# Substitutions in a minibinder against a Mesorhizobium AP2 domain-containing protein

The target is an AP2 domain-containing protein from Mesorhizobium.

Target sequence: MFSLPDAHIIGMLPHRLRVSKADDRYQVADESGPIRSFDTIVEAVRFVRDREARLWLDWGRTIIGGQTVPHDFSPTFLGSPVGRIQGEAHGTSAGTWRWSIATHDKRWRSHGGQRGQAYTKDEAVAELEQAFTKYIAETPERPSPYSRKSS

Starting binder sequence: MNRRLYRRALRLLRRMMRAARGNPELYRALRRLYRMLRRVYRSGGEYDLFDDFLEDLIYVYSYSQKELADYGISKVIEEAIHMMLVVYSMM

A model of the two together, with the target as the first chain:
């Protein structure tokens, strides 16, 4: 059989689309190459969201002062930090992976600060990327300073 | 609990706050980190508080690199992070 458990939907990860900047445009691409270019980041990320995909972020080991942080990875999107994943080393959650989107950008604070836990590194990466894709696609402008509903 | 490392990190944060007074947003971020670390210290190193602090400390470092460099505190915050990573490794 193709999926081991009946949870095949849970085991399926949305495919990734990469957004890169070239000249004054934003190109969306997959592993086969370029798909489409847009004038703005929000248009590009909405294209990714509309295809039910996730942003293919630029992942690296978390490096601080020239030292790698064990079991710790940090993504960037077009050079800007997005968040972090961390393999849990302590407690009853040891062996699982924690992810977070942490921003100081006021545009995203009402939707930022999302956190989660996953059983595997790949799941944590995917969950972070899905959350960030939705976050950018849904909040392209700064929220009101007072965050009033029905103001 | 590693009281000496906590106290040293608190001193580094105060030093950074003083250096960053010319940038209110950076100053406020550093002051918030200072208050968070004081809370961790007073709790005896409670894991959830420590984890929140370390995440925000690394976030400020990652997001504010230009401002930190402009005020000459990039290495100071890196040193604070390294000390807190040592504390983390002992939990």
């Amino acid at each position: 059989m193709f999926s081991l458990p009946d949870a095949h939907i849970i085991g399926m990860l949305p495919h990734r689309l990469r957004v890169s900047k070239a000249d004054d445009r934003y190109q969306v691409a997959d592993e086969s190459g370029p798909i489409r270019s847009f004038d703005t980041i929000v248009e590009a990320v909405r294209f990714v969201r509309d295809r039910e995909a996730r942003l293919w972020l630029d992942w690296g080991r978390t490096i601080i002062g020239g030292q790698t942080v064990p079991h710790d990875f940090s993504p960037t999107f077009l050079g800007s930090p997005v968040g972090r994943i961390q393999g849990e080393a302590h407690g009853t959650s040891a062996g699982t992976w924690r992810w977070s989107i942490a921003t100081h950008d006021k545009r995203w604070r009402s939707h930022g600060g999302q956190r989660g836990q996953a059983y595997t590194k790949d799941e944590a990466v995917a969950e972070l990327e899905q959350a960030f894709t939705k976050y950018i696609a849904e909040t392209p402008e700064r929220p009101s300073p007072y965050s009033r509903k029905s103001s | 609990m590693n009281r000496r490392l906590y106290r040293r990190a608190l001193r580094l944060l105060r030093r950074m706050m003083r250096a960053a007074r010319g940038n209110p947003e950076l100053y406020r971020a550093l002051r918030r980190l200072y208050r968070m670390l004081r809370r961790v210290y007073r709790s005896g190193g409670e894991y959830d508080l420590f984890d929140d602090f370390l995440e925000d400390l690394i976030y400020v470092y990652s997001y504010s690199q230009k401002e930190l460099a402009d005020y000459g505190i990039s290495k100071v915050i890196e040193e604070a992070i390294h000390m807190m990573l040592v504390v983390y490794s002992m939990m």

None of these binders has been made or assayed, and all structures and effects on binding are computed predictions.

Design 1. With V60N, in helix 3, the binder is less likely to bind, by the model. V60 has no consistent contact with the target, and the variant cannot be placed on the target with confidence. No lost contact explains the result, although asparagine is polar and a poor helix former and may unsettle the binder's own fold. The starting sequence remains the parent sequence.

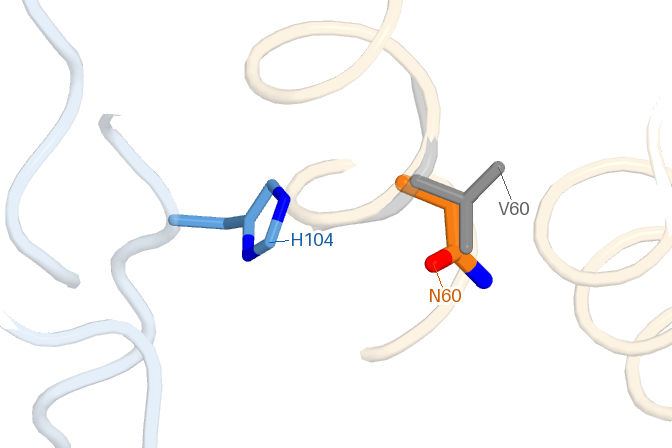
V60N near target H104, with the old side chain in gray, the new one in orange and target residues in blue. Dashes in these pictures mark polar contacts in a single prediction; only those that persist from model to model count as bonds in the text.

Design 2. The charge reversal E55R, also in helix 3, is predicted to be harmful. In the parent sequence, E55 forms salt bridges with target R98 and R115 and a hydrogen bond with target S100. The variant has no reliable binding geometry. An arginine here would face side chains of its own charge, so repulsion probably replaces attraction. E55 is retained.

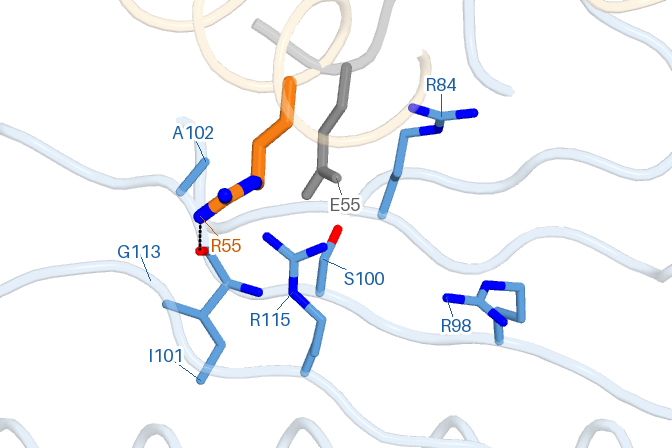
E55R with nearby target residues, including R84, R98, S100 and R115.

Design 3. E78I, in helix 4, decreases predicted affinity. Binder E78 rests against G65 in a target loop, whereas the isoleucine variant yields no dependable complex. Because no salt bridge is at stake, the cause may be shape: a rigid, β-branched side chain could fit this loop less well than a flexible glutamate. The substitution is dropped.

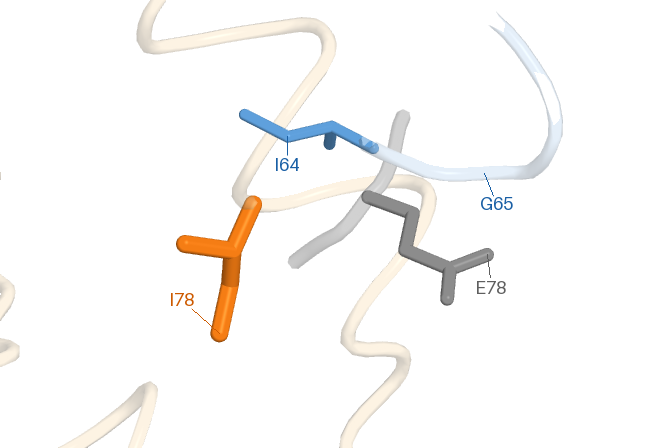
E78I beside target I64 and G65, with the variant superimposed on the pose of the parent sequence.

Design 4. V60K is inferior to the parent sequence by the score. As in design 1, a valine with no persistent target partner is replaced, and the binder's placement becomes uncertain. Lysine suits helices well, so helix propensity alone cannot account for both results. A need for a nonpolar side chain within the binder would fit both, though the contacts do not establish it. V60 stays.

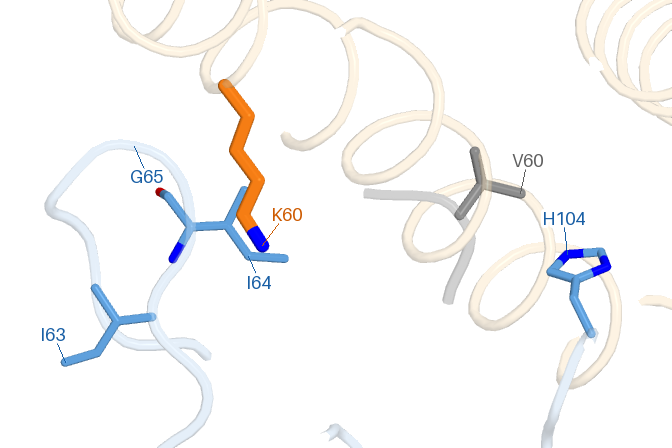
V60K overlaid on the pose of the parent sequence, with target I63, I64, G65 and H104.

Design 5. With D51M, in helix 3, predicted affinity increases greatly. The aspartate forms a salt bridge with target R98, and the methionine packs against that same arginine. Elsewhere, binder Y88 exchanges its hydrogen bond to target Q86 for one to the backbone of target A89. Arginine offers an aliphatic stem and a flat face as well as a charge, and methionine may cover these without the cost of stripping water from a carboxylate. D51M is carried forward into the parent sequence.

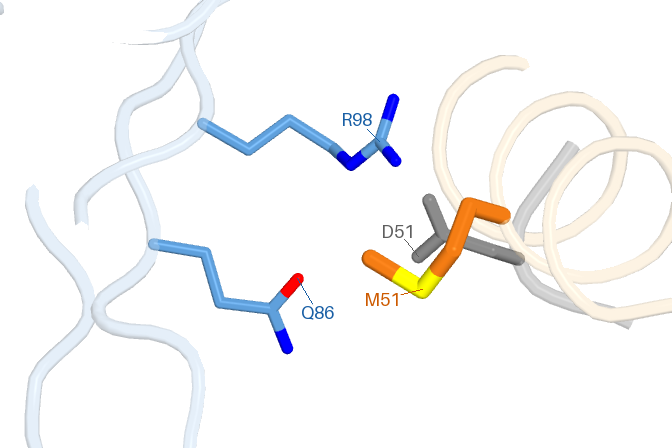
D51M with target Q86 and R98.

Design 6. The modelled interface deteriorates with Y63G. Binder Y63, in helix 3, lies against target P81, which the glycine only grazes. Aromatic rings pack well on proline, and removing the ring probably leaves this surface uncovered. The flexibility of glycine may also loosen the helix. The parent sequence keeps its tyrosine.

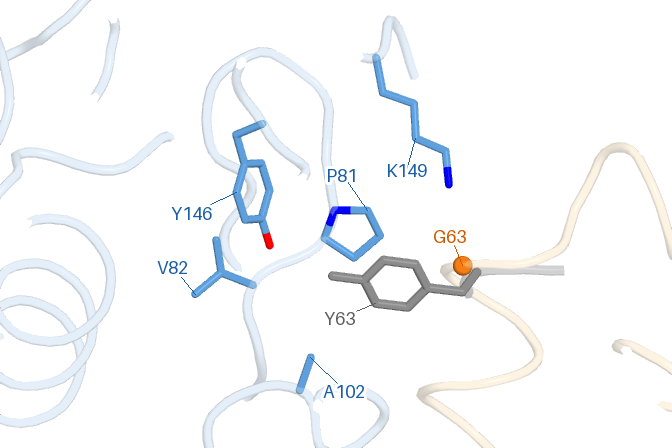
Y63G with target P81, V82, A102, Y146 and K149.

Design 7. I81D, in helix 4, makes the binder far less likely to bind, by the model. In the parent sequence, I81 makes nonpolar contact with target I64. The variant sits differently on the target, with D81 only brushing target H104. A charge is probably too costly to bury against an isoleucine, which would explain the rearrangement. I81 is retained.

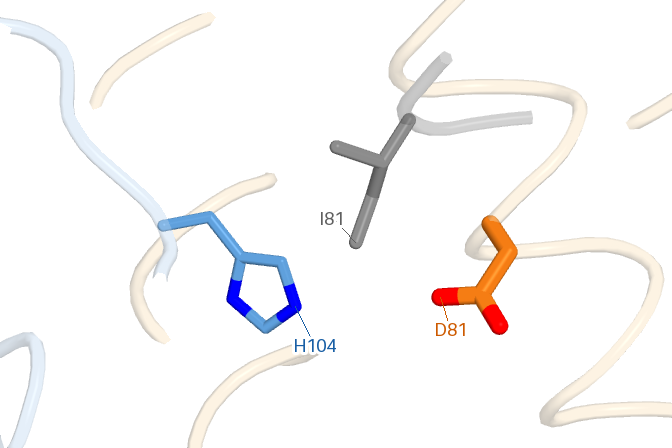
I81D near target H104, with the parent binder superimposed on the variant's pose.

Design 8. Y61D, in helix 3, is predicted to be very harmful. Binder Y61 packs against target I64 and donates a hydrogen bond to the backbone of target G65. With aspartate, the model finds no convincing bound arrangement. The short, charged side chain presumably supplies neither the ring's surface nor the hydroxyl's reach, and, as in design 7, it replaces a partner of target I64. The substitution is not kept.

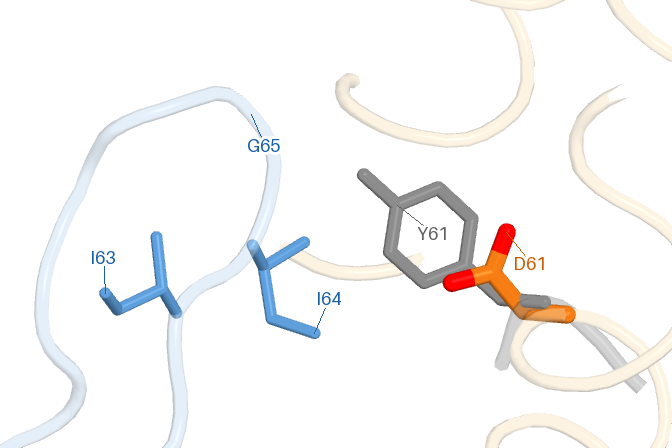
Y61D overlaid on the pose of the parent sequence, beside target I63, I64 and G65.

Design 9. S64D leaves predicted affinity essentially unchanged. Binder S64, in helix 3, has no lasting contact with the target, and the aspartate makes only glancing contact with target P145 and Y146. The position appears to lie at the rim of the interface, where a charge can remain in water at little cost or benefit. The parent sequence keeps S64.

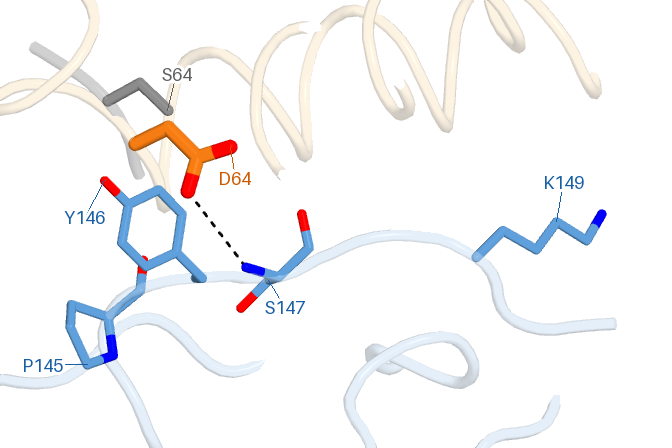
S64D with target P145, Y146, S147 and K149.

Design 10. When E78I is made in the parent sequence carrying M51, the modelled interface deteriorates sharply. Here E78 contacts both I64 and G65 of the target, while the isoleucine reaches only G65. Binder Y61 also loses its hydrogen bond to the target G65 backbone, and binder H82 no longer packs against target I64, although binder I58 gains contact with it. The substitution thus seems to disturb how neighboring residues hold this loop. It is unfavorable in both backgrounds, and E78 stays.

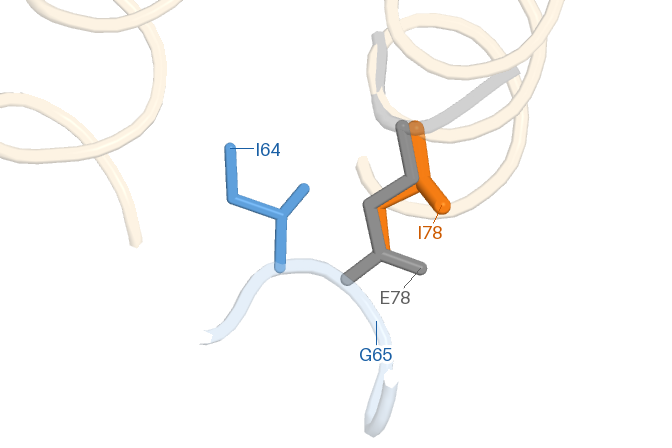
E78I in the M51 background, with target I64 and G65.

Design 11. L85I, in helix 4, is inferior by the score. Both leucine and isoleucine sit against target V69, so the contacts do not explain the difference. Branching closer to the backbone may alter the fit or suit the helix less well. L85 is retained.

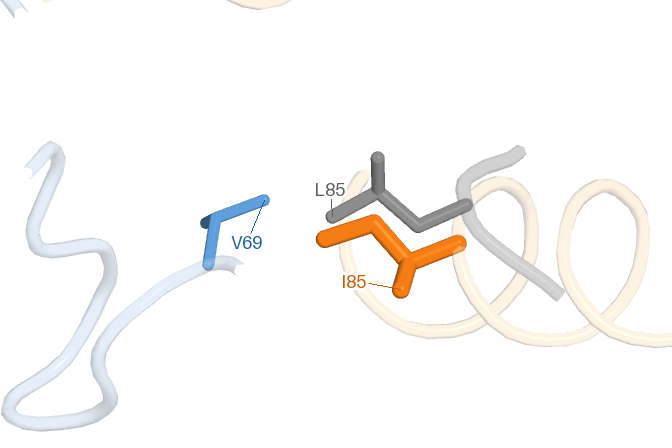
L85I with target V69.

Design 12. Predicted affinity increases with E55D. In the current parent sequence, E55 packs against target R115 and forms a salt bridge with it. The aspartate pairs with target R84, R98 and R115 and accepts a hydrogen bond from target S100. Shortening the side chain by a methylene group appears to center the carboxylate among these arginines. Together with design 2, this suggests that both the sign and the placement of the charge matter. E55D joins D51M in the parent sequence.

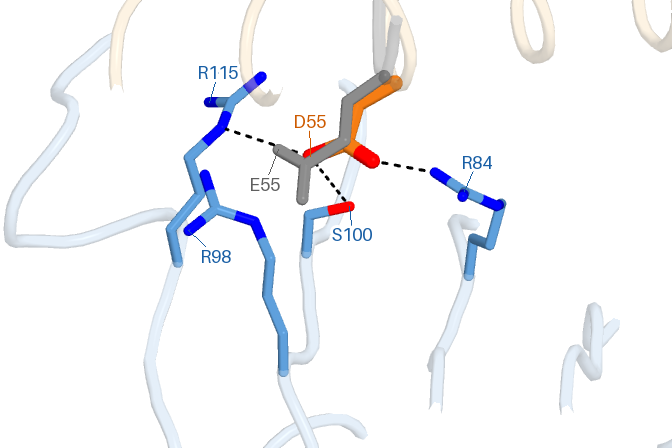
E55D with target R84, R98, S100 and R115.

Design 13. S62Q, in helix 3, is predicted to be helpful. The serine rests on target P81, and the glutamine keeps that contact while adding a hydrogen bond to S74 on a target strand. Binder D52 loses its salt bridge with target R98, and binder M91 loses contact with target H90. The longer reach of glutamine plausibly outweighs these losses. S62Q is added to the parent sequence.

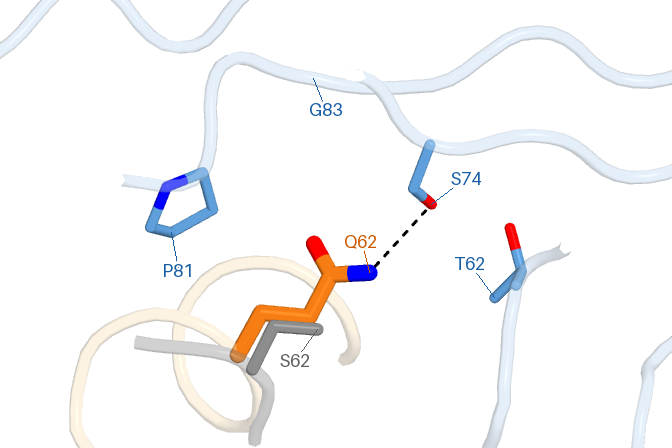
S62Q with target T62, S74, P81 and G83.

Design 14. With Y88N, in helix 4, the binder is about as likely to bind as the parent sequence, by the model. Binder Y88 now lies against target Q86, and the asparagine forms a hydrogen bond with that residue instead. The salt bridge between binder D56 and target R115 is lost. A small polar side chain can apparently stand in for the ring, but it offers no net gain and is not carried forward.

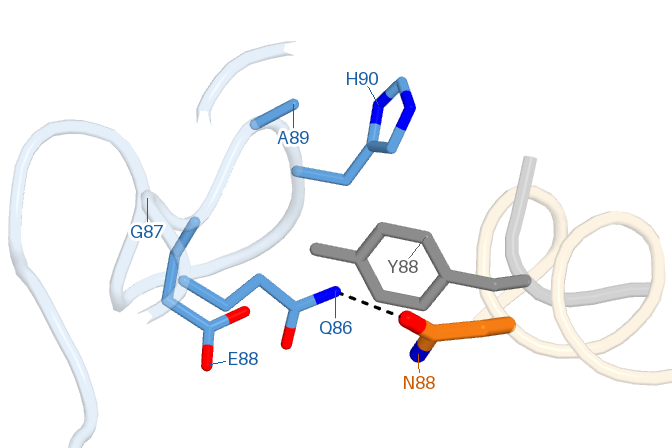
Binder Y88N with target Q86, G87, E88, A89 and H90.

Design 15. Y88E is predicted to be harmless, with no clear benefit. Like asparagine, the glutamate replaces packing against target Q86 with a hydrogen bond to it. Binder D55 and D56 both lose their salt bridges with target R115, and the contacts do not show why this costs so little. Binder position 88 seems to tolerate varied side chains that can engage target Q86. The parent sequence is unchanged.

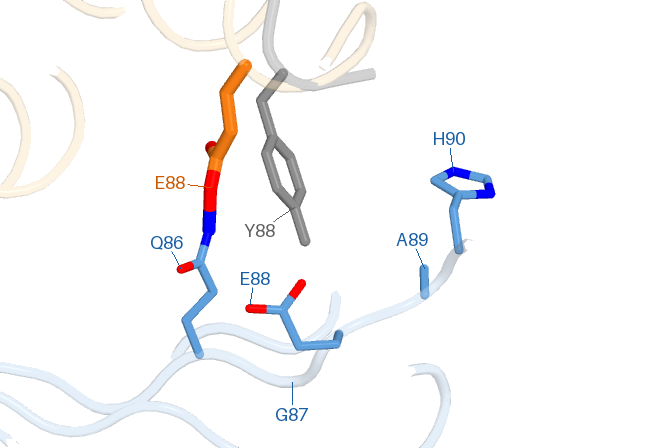
Binder Y88E with target Q86, G87, E88, A89 and H90.

The best sequence overall is design 13, which carries D51M/E55D/S62Q. It is far superior to the starting binder by the score, and its interface is predicted with confidence.

Final binder sequence: MNRRLYRRALRLLRRMMRAARGNPELYRALRRLYRMLRRVYRSGGEYDLFMDFLDDLIYVYQYSQKELADYGISKVIEEAIHMMLVVYSMM

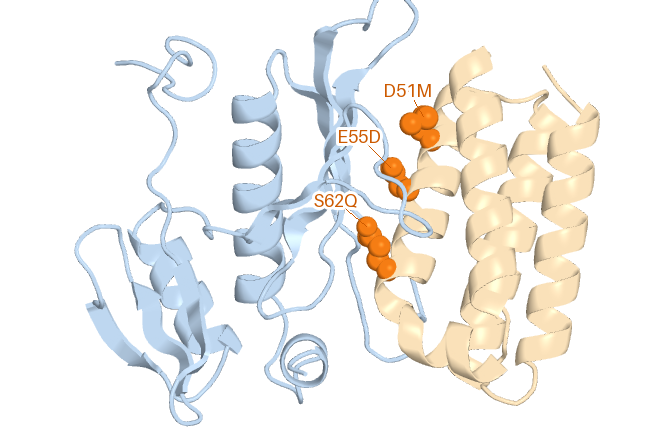
The final complex, with the target in pale blue, the binder in pale orange and the side chains of D51M/E55D/S62Q as orange spheres.

The predictions favor a binder that uses helices 3 and 4 to meet both the arginine-rich strands of the target and its nonpolar loop residues. Facing target R84, R98, S100 and R115, binder position 55 calls for an acid, with aspartate preferred to glutamate in the M51 background. Binder D52 and D56 also pair with target R115, and binder Y47 forms a hydrogen bond with target E88, although these positions are not varied. Not every neighbor of an arginine should be acidic: methionine at binder position 51, packed against target R98, gives the largest predicted gain.

Around target I64 and G65, the model favors keeping tyrosine at binder position 61, glutamate at 78 and a nonpolar isoleucine at 81, with binder I58 and H82 completing the packing. It prefers leucine at 85 against target V69, an aromatic ring at 63 against target P81, and a glutamine at 62 that reaches target S74. Binder positions 64 and 88 tolerate the polar substitutions examined. The predictions weigh most heavily against aspartate at binder position 61 or 81 and isoleucine at 78. They also disfavor arginine at 55, glycine at 63, isoleucine at 85, and asparagine or lysine in place of V60, even though that valine has no regular contact with the target.